The target is a DUF3108 domain-containing protein from Deinococcus indicus, possibly just one domain of it: MKVTSIKQTGVTQPPTLRVGTTWNSGLLLYATSQGQKVHNETSIAMKAVAAERVTTRLGTFQALKVTARTTIRMSVNGQAMNQPAPQSTSWLVKDMGVVKSVLPNGTIELVSFK

The starting binder is a 69-residue minibinder: MEKEFELKFPRPGPGGGKREVTRRYRISNFDDESDPSRFLQLLSAALAFVISQTKDEEAAFAVANFLLS

Predicted complex (target, then binder):
Amino acid sequence: MKVTSIKQTGVTQPPTLRVGTTWNSGLLLYATSQGQKVHNETSIAMKAVAAERVTTRLGTFQALKVTARTTIRMSVNGQAMNQPAPQSTSWLVKDMGVVKSVLPNGTIELVSFK
Amino acid sequence: MEKEFELKFPRPGPGGGKREVTRRYRISNFDDESDPSRFLQLLSAALAFVISQTKDEEAAFAVANFLLS
């Protein structure tokens, strides 16, 4: 699969974040796979749900826990596909950004910053 | 599967200049599933993570193609 374009929509991050803050973001992705055109529209509803400590390979941090509910609209050669609604969780640390995210089938961790 | 990628952010630097801050991330347990729709869903969630960190769509484009390689 080869990504041909990406467009961001909505709000990346509100200027003030605290427990209870909600916001929405979006992503438009176009790709080709095995000669077929893939269109993917992702809508993301985010909520800061807790302040807590999180431990990663870099250490233990006071973080803001953010959940994200994802709605995906996908088509292949114009034919609409299944629309699952996966959820992810991220831990945001002041001045470091996201230090950890947990996805349904994987994780993302910050390993260094310079 | 494990892959690593970098996101770069411009920041104000000392003396009024500009500097670049680099954050390096590792994706783990990202499956090479035979189900293309599940793989694309996970990729879309990872790209939403990238875009939530930066408004740099070129960086998101590079990460997406790297993860698919």

The site is made mostly of strands. The binder's second strand pairs with the target's T107 to K114 stretch, while its two helices cover a largely hydrophobic surface that includes target V3, I6, I72 and V98. All structures and outcomes here are computed predictions, untested by experiment. Each round edits the parent sequence, the best design so far.

Is F5P an upgrade for binding? No, it's a predicted downgrade. F5, in the binder's first strand, only grazes target I108, and proline makes no lasting contact. Lacking a backbone NH, proline may disturb the binder's own sheet.

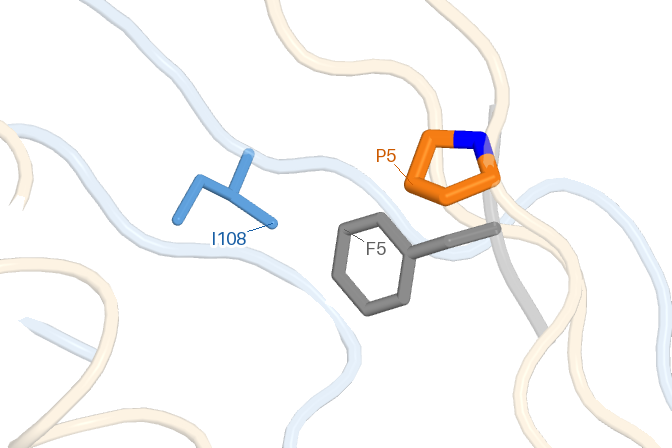
F5P beside target I108, with the old side chain gray, the new one orange and the target blue. The close-ups each come from a single predicted structure, whose polar contacts are dashed; only those that persist from model to model count as bonds in the text.

What's the likely effect of L40Y? Likely no real change in binding. In the first helix, leucine rests against target M1 and M74. Tyrosine keeps both and reaches target V38, so there seems to be room for a ring but no reward.

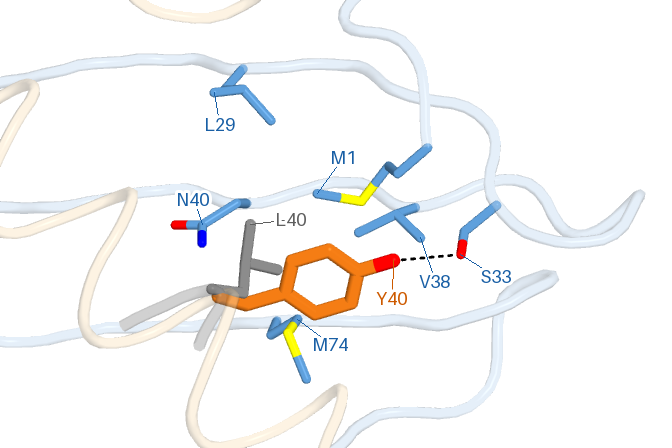
L40Y among target M1, V38 and M74.

How does R24Q rate for affinity? Null, most likely. Glutamine trades arginine's side-chain contact with target V111 for a hydrogen bond to target S112. The backbone pairing with both survives, and is probably what matters here.

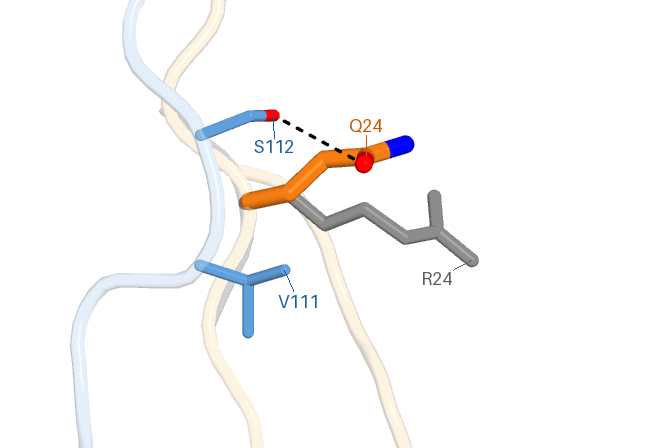
R24Q beside target V111 and S112.

Is binding better after R24G+R26F? No, it's predicted to be far worse. Both arginines paired with the target strand and leaned on its V111; now the binder cannot be placed reliably. Flexible glycine may loosen the pairing strand, though the two edits cannot be separated.

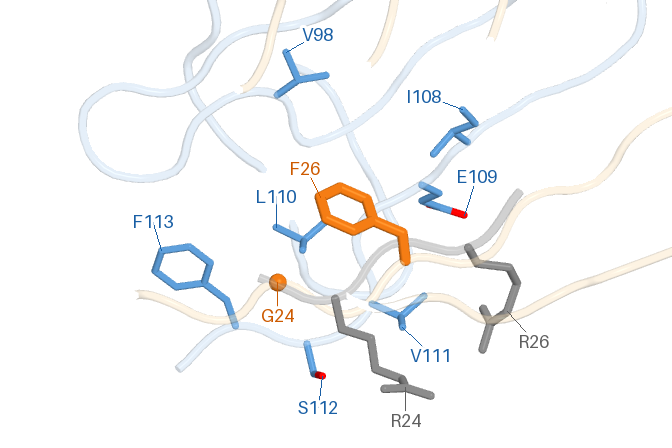
R24G+R26F along target I108 to F113.

Is Y25F+L40I likely to harm binding? No, it's likely neutral. On the pairing strand, phenylalanine loses tyrosine's hydrogen bond to the backbone of target V98 but stays against target I108 and L110, suggesting the hydroxyl is dispensable. Isoleucine shifts from target M1 and M74 to I72.

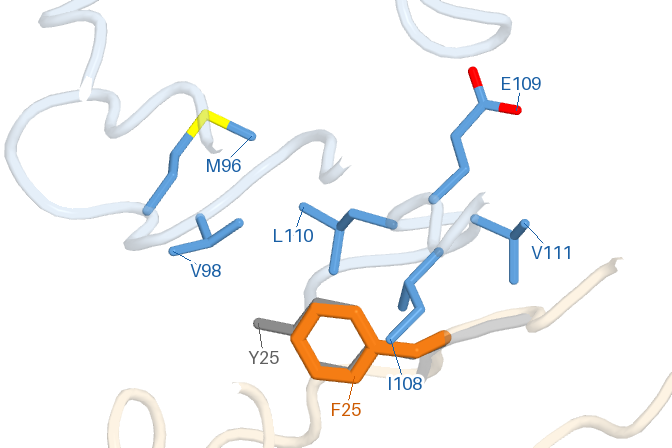
Y25F near target V98, I108 and L110.

Does S28G+N65I upgrade the parent sequence? No, it's a large predicted downgrade. S28 paired with target T107, and N65, in the second helix, hydrogen-bonded to the backbone of target V3. No trustworthy bound structure emerges. Glycine may fray the strand's end, but either edit could be responsible.

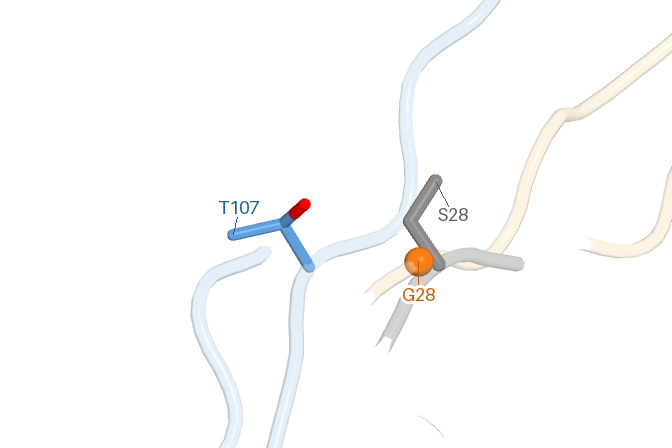
S28G beside target T107.

What should we expect from I27N? Likely a large loss in binding. I27 lies on the pairing strand against target I108, and with asparagine the binder finds no convincing placement. A polar amide presumably suits this greasy spot poorly.

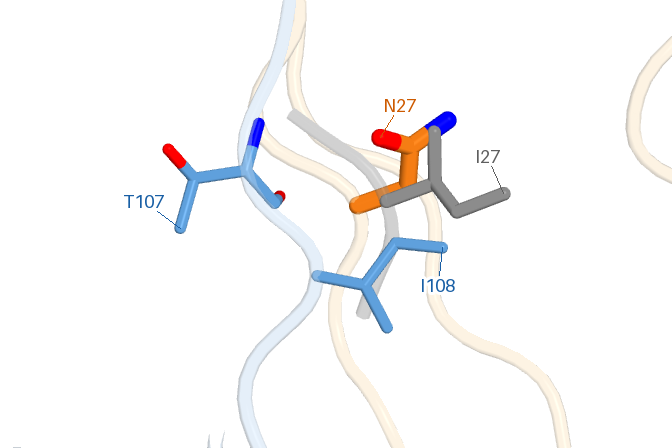
I27N near target T107 and I108.

Is L42E+Q53E positive, negative or null for affinity? Positive, most likely, and the pair enters the parent sequence. Both sit in the first helix. L42 simply touched target N105; glutamate also reaches target L103 and hydrogen-bonds to the N105 side chain and the backbone of N105 and G106. A carboxylate suits a loop offering NH groups, and binder S28 and N29 gain hydrogen bonds nearby. E53 keeps glutamine's contacts with target V98. That points toward E42, though neither edit is tried alone.

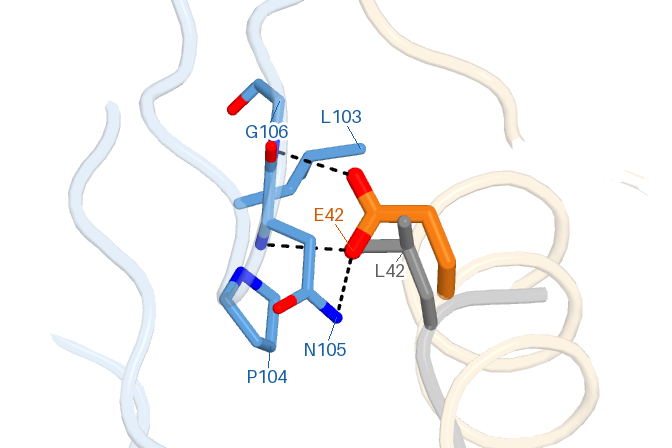
L42E at the target loop from L103 to G106.

Is binding better after Y25H+L40I? Not better; it's predicted to be unchanged. Histidine loses tyrosine's contact with target E109 but still covers target I108 and L110, as a flat ring can. Isoleucine keeps leucine's neighbors, target M1, N40 and M74.

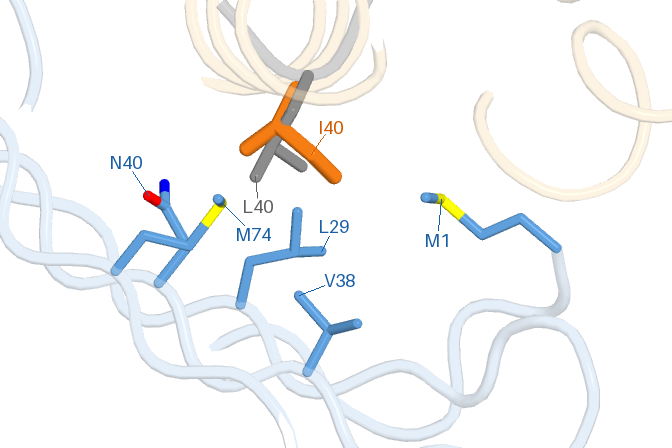
L40I among target M1, N40 and M74.

Might E57D be harmful to binding? No, it's likely neutral. In the second helix, the shorter acid still touches target K7 and Q8 and hydrogen-bonds to the latter's backbone, so the extra length seems unnecessary.

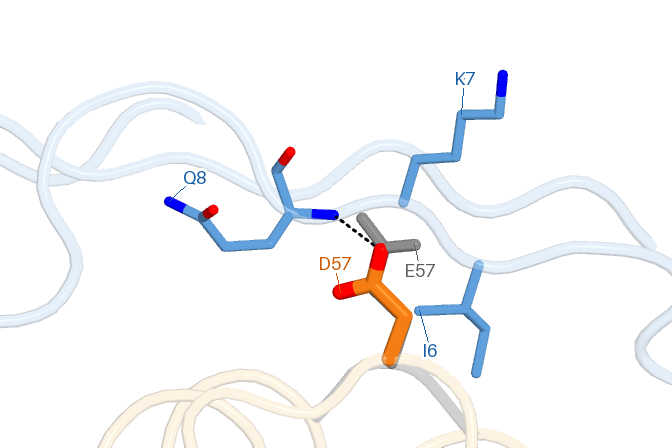
E57D beside target I6, K7 and Q8.

Is I27V an upgrade? No, binding is predicted to weaken. Valine still meets target I108, but neighboring binder S28 loses its side-chain hydrogen bonds to target T107. With one carbon fewer, valine may seat this end of the strand less snugly.

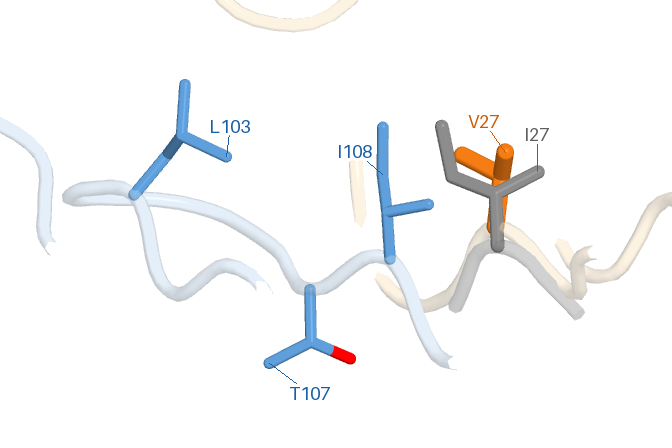
I27V near target L103, T107 and I108.

What's the likely effect of E33I? Likely a gain in binding, so it joins the parent sequence. The glutamate, in the loop before the first helix, had no lasting target contact, whereas isoleucine settles against target N105. It may help by covering more of the loop that binder E42 holds, or by removing a nearby negative charge.

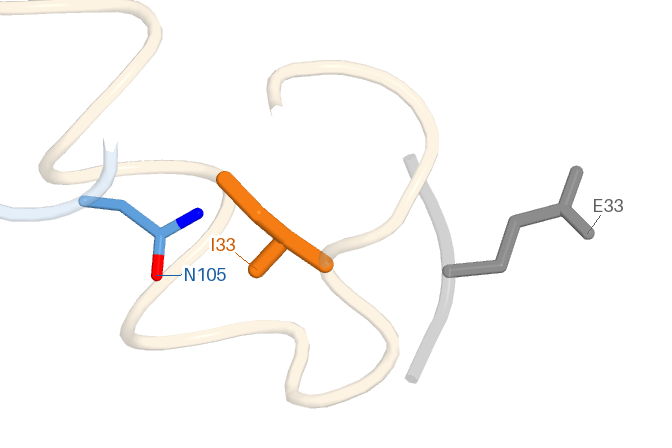
E33I beside target N105, with the old binder laid onto the new pose.

How does S37L+Q41N rate for affinity? Strongly negative, most likely. Both first-helix residues hydrogen-bonded to target Q83. Leucine gives that up for target M1, V38 and M74. Asparagine keeps its bond to target Q83 and contact with I72, and adds a bond to target N40, but loses P86. New contacts evidently need not mean a better fit.

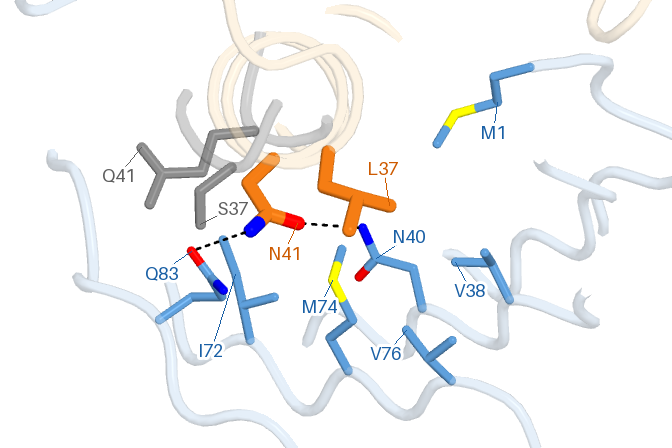
S37L+Q41N among target M1, N40, I72, M74 and Q83.

Is binding better after Q41N alone? No, it's predicted to be far worse, so this edit could account for the previous round by itself. Asparagine retains target I72 but loses Q83 and P86, and binder S28 and I33 also lose contacts. Glutamine's extra reach probably helps hold the helix in position.

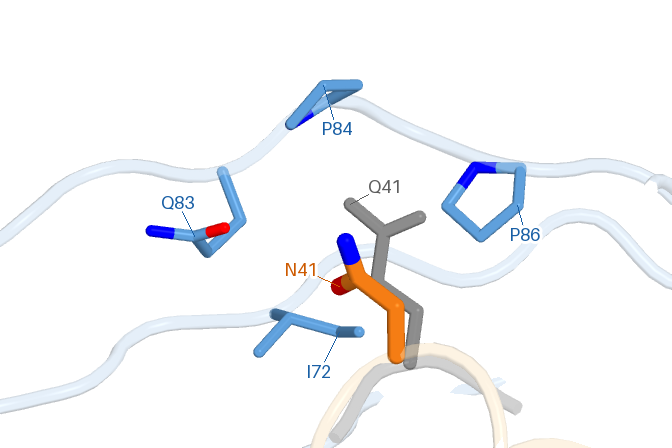
Q41N near target I72, Q83 and P86.

Is R23K+R38E likely to do harm? No, it's likely neutral for binding. On the pairing strand, lysine preserves arginine's hydrogen bond to the backbone of target M96, stays against target L110 and picks up F113. In the first helix, glutamate loses arginine's hydrogen bond to target N105 and only brushes it, with no evident net cost.

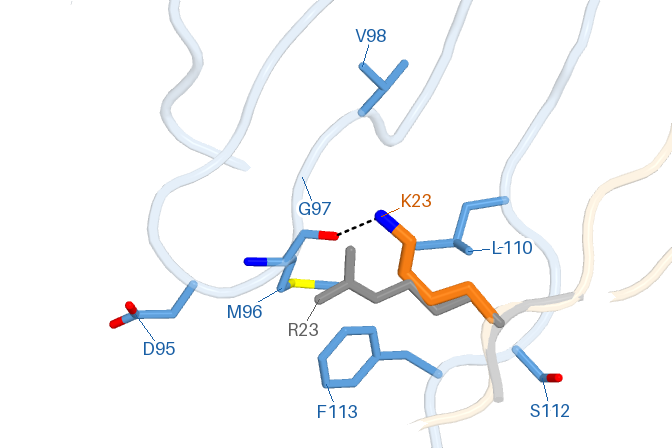
R23K near target M96, L110 and F113.

Is L40I by itself an upgrade? No, it's a predicted downgrade. Both side chains touch target M1, N40 and M74, so the contacts don't explain it. Isoleucine is less comfortable in helices, but this edit appeared in neutral pairs on earlier parent sequences, so any penalty may depend on context.

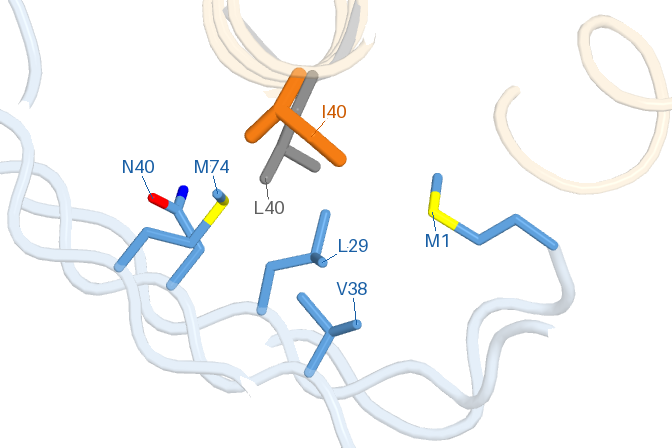
L40I beside target M1, L29, N40 and M74.

What's the likely effect of S28Q+E57S? Likely no real change in binding. Glutamine keeps the strand pairing and a side-chain hydrogen bond with target T107, though serine's extra bond to that backbone goes. At binder position 57, serine leaves target K7 and Q8 for I6, suggesting the acid is optional.

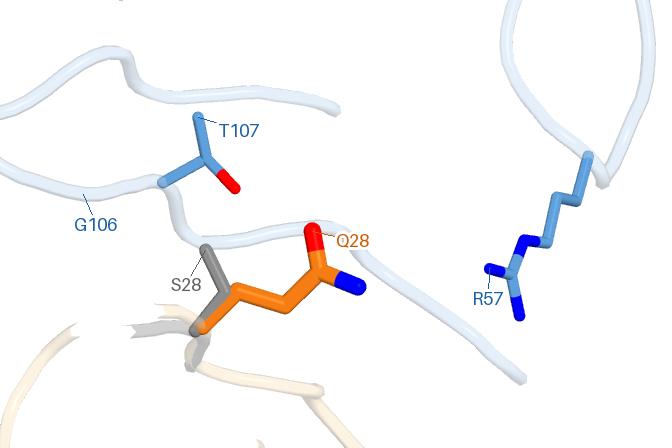
S28Q near target R57, G106 and T107.

Is N65K positive, negative or null for affinity? Null, most likely. This second-helix position lost its hold on target V3 when L42E+Q53E came in, and neither asparagine nor lysine now makes a persistent contact.

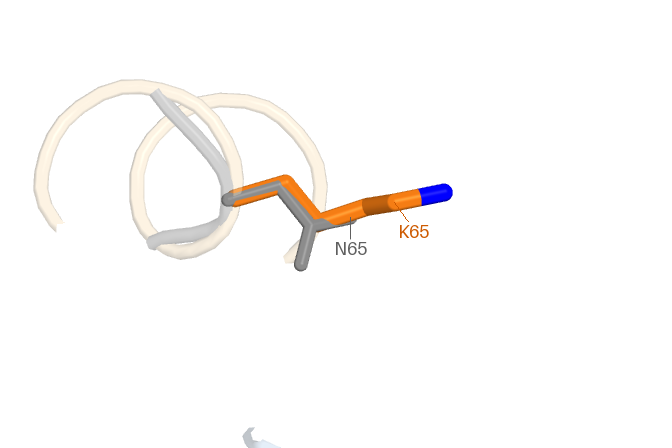
N65K, with no target residue close enough to draw.

The best design overall carries E33I+L42E+Q53E and is predicted to bind far better than the start, with a confidently modelled interface: MEKEFELKFPRPGPGGGKREVTRRYRISNFDDISDPSRFLQELSAALAFVISETKDEEAAFAVANFLLS

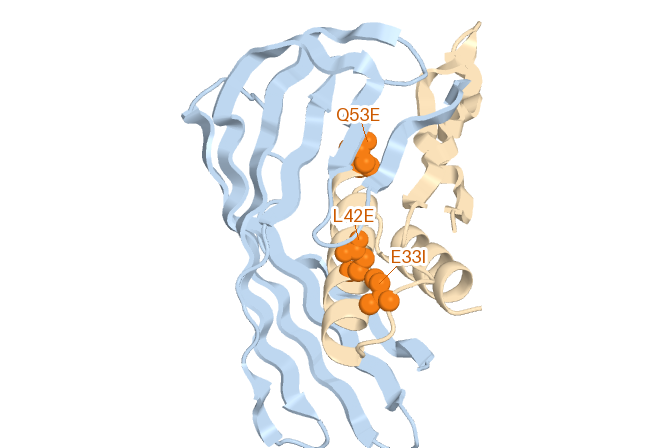
The final complex, with the target pale blue, the binder pale orange and the changed side chains as orange spheres.

So what does this target want? The predictions favor a binder strand, positions 22 to 28, paired with target T107 to K114. It should offer a ring at 25 and isoleucine at 27 against target I108, while 24 and 28 tolerate glutamine. At the target's L103 to G106 loop, they favor a hydrophobic side chain at binder 33 and glutamate at 42, the latter tested only together with E53.

In the first helix, they favor glutamine at 41, long enough to reach target Q83 and P86, and leucine or tyrosine at 40 against target M1 and M74. Binder F49, F61, A64 and L68 supply further hydrophobic contact but were never varied, while 57 and 65 appear forgiving. The predictions argue against shortening 41, making 27 smaller or polar, proline in the first strand and, less certainly, isoleucine at 40 or glycine in the pairing strand.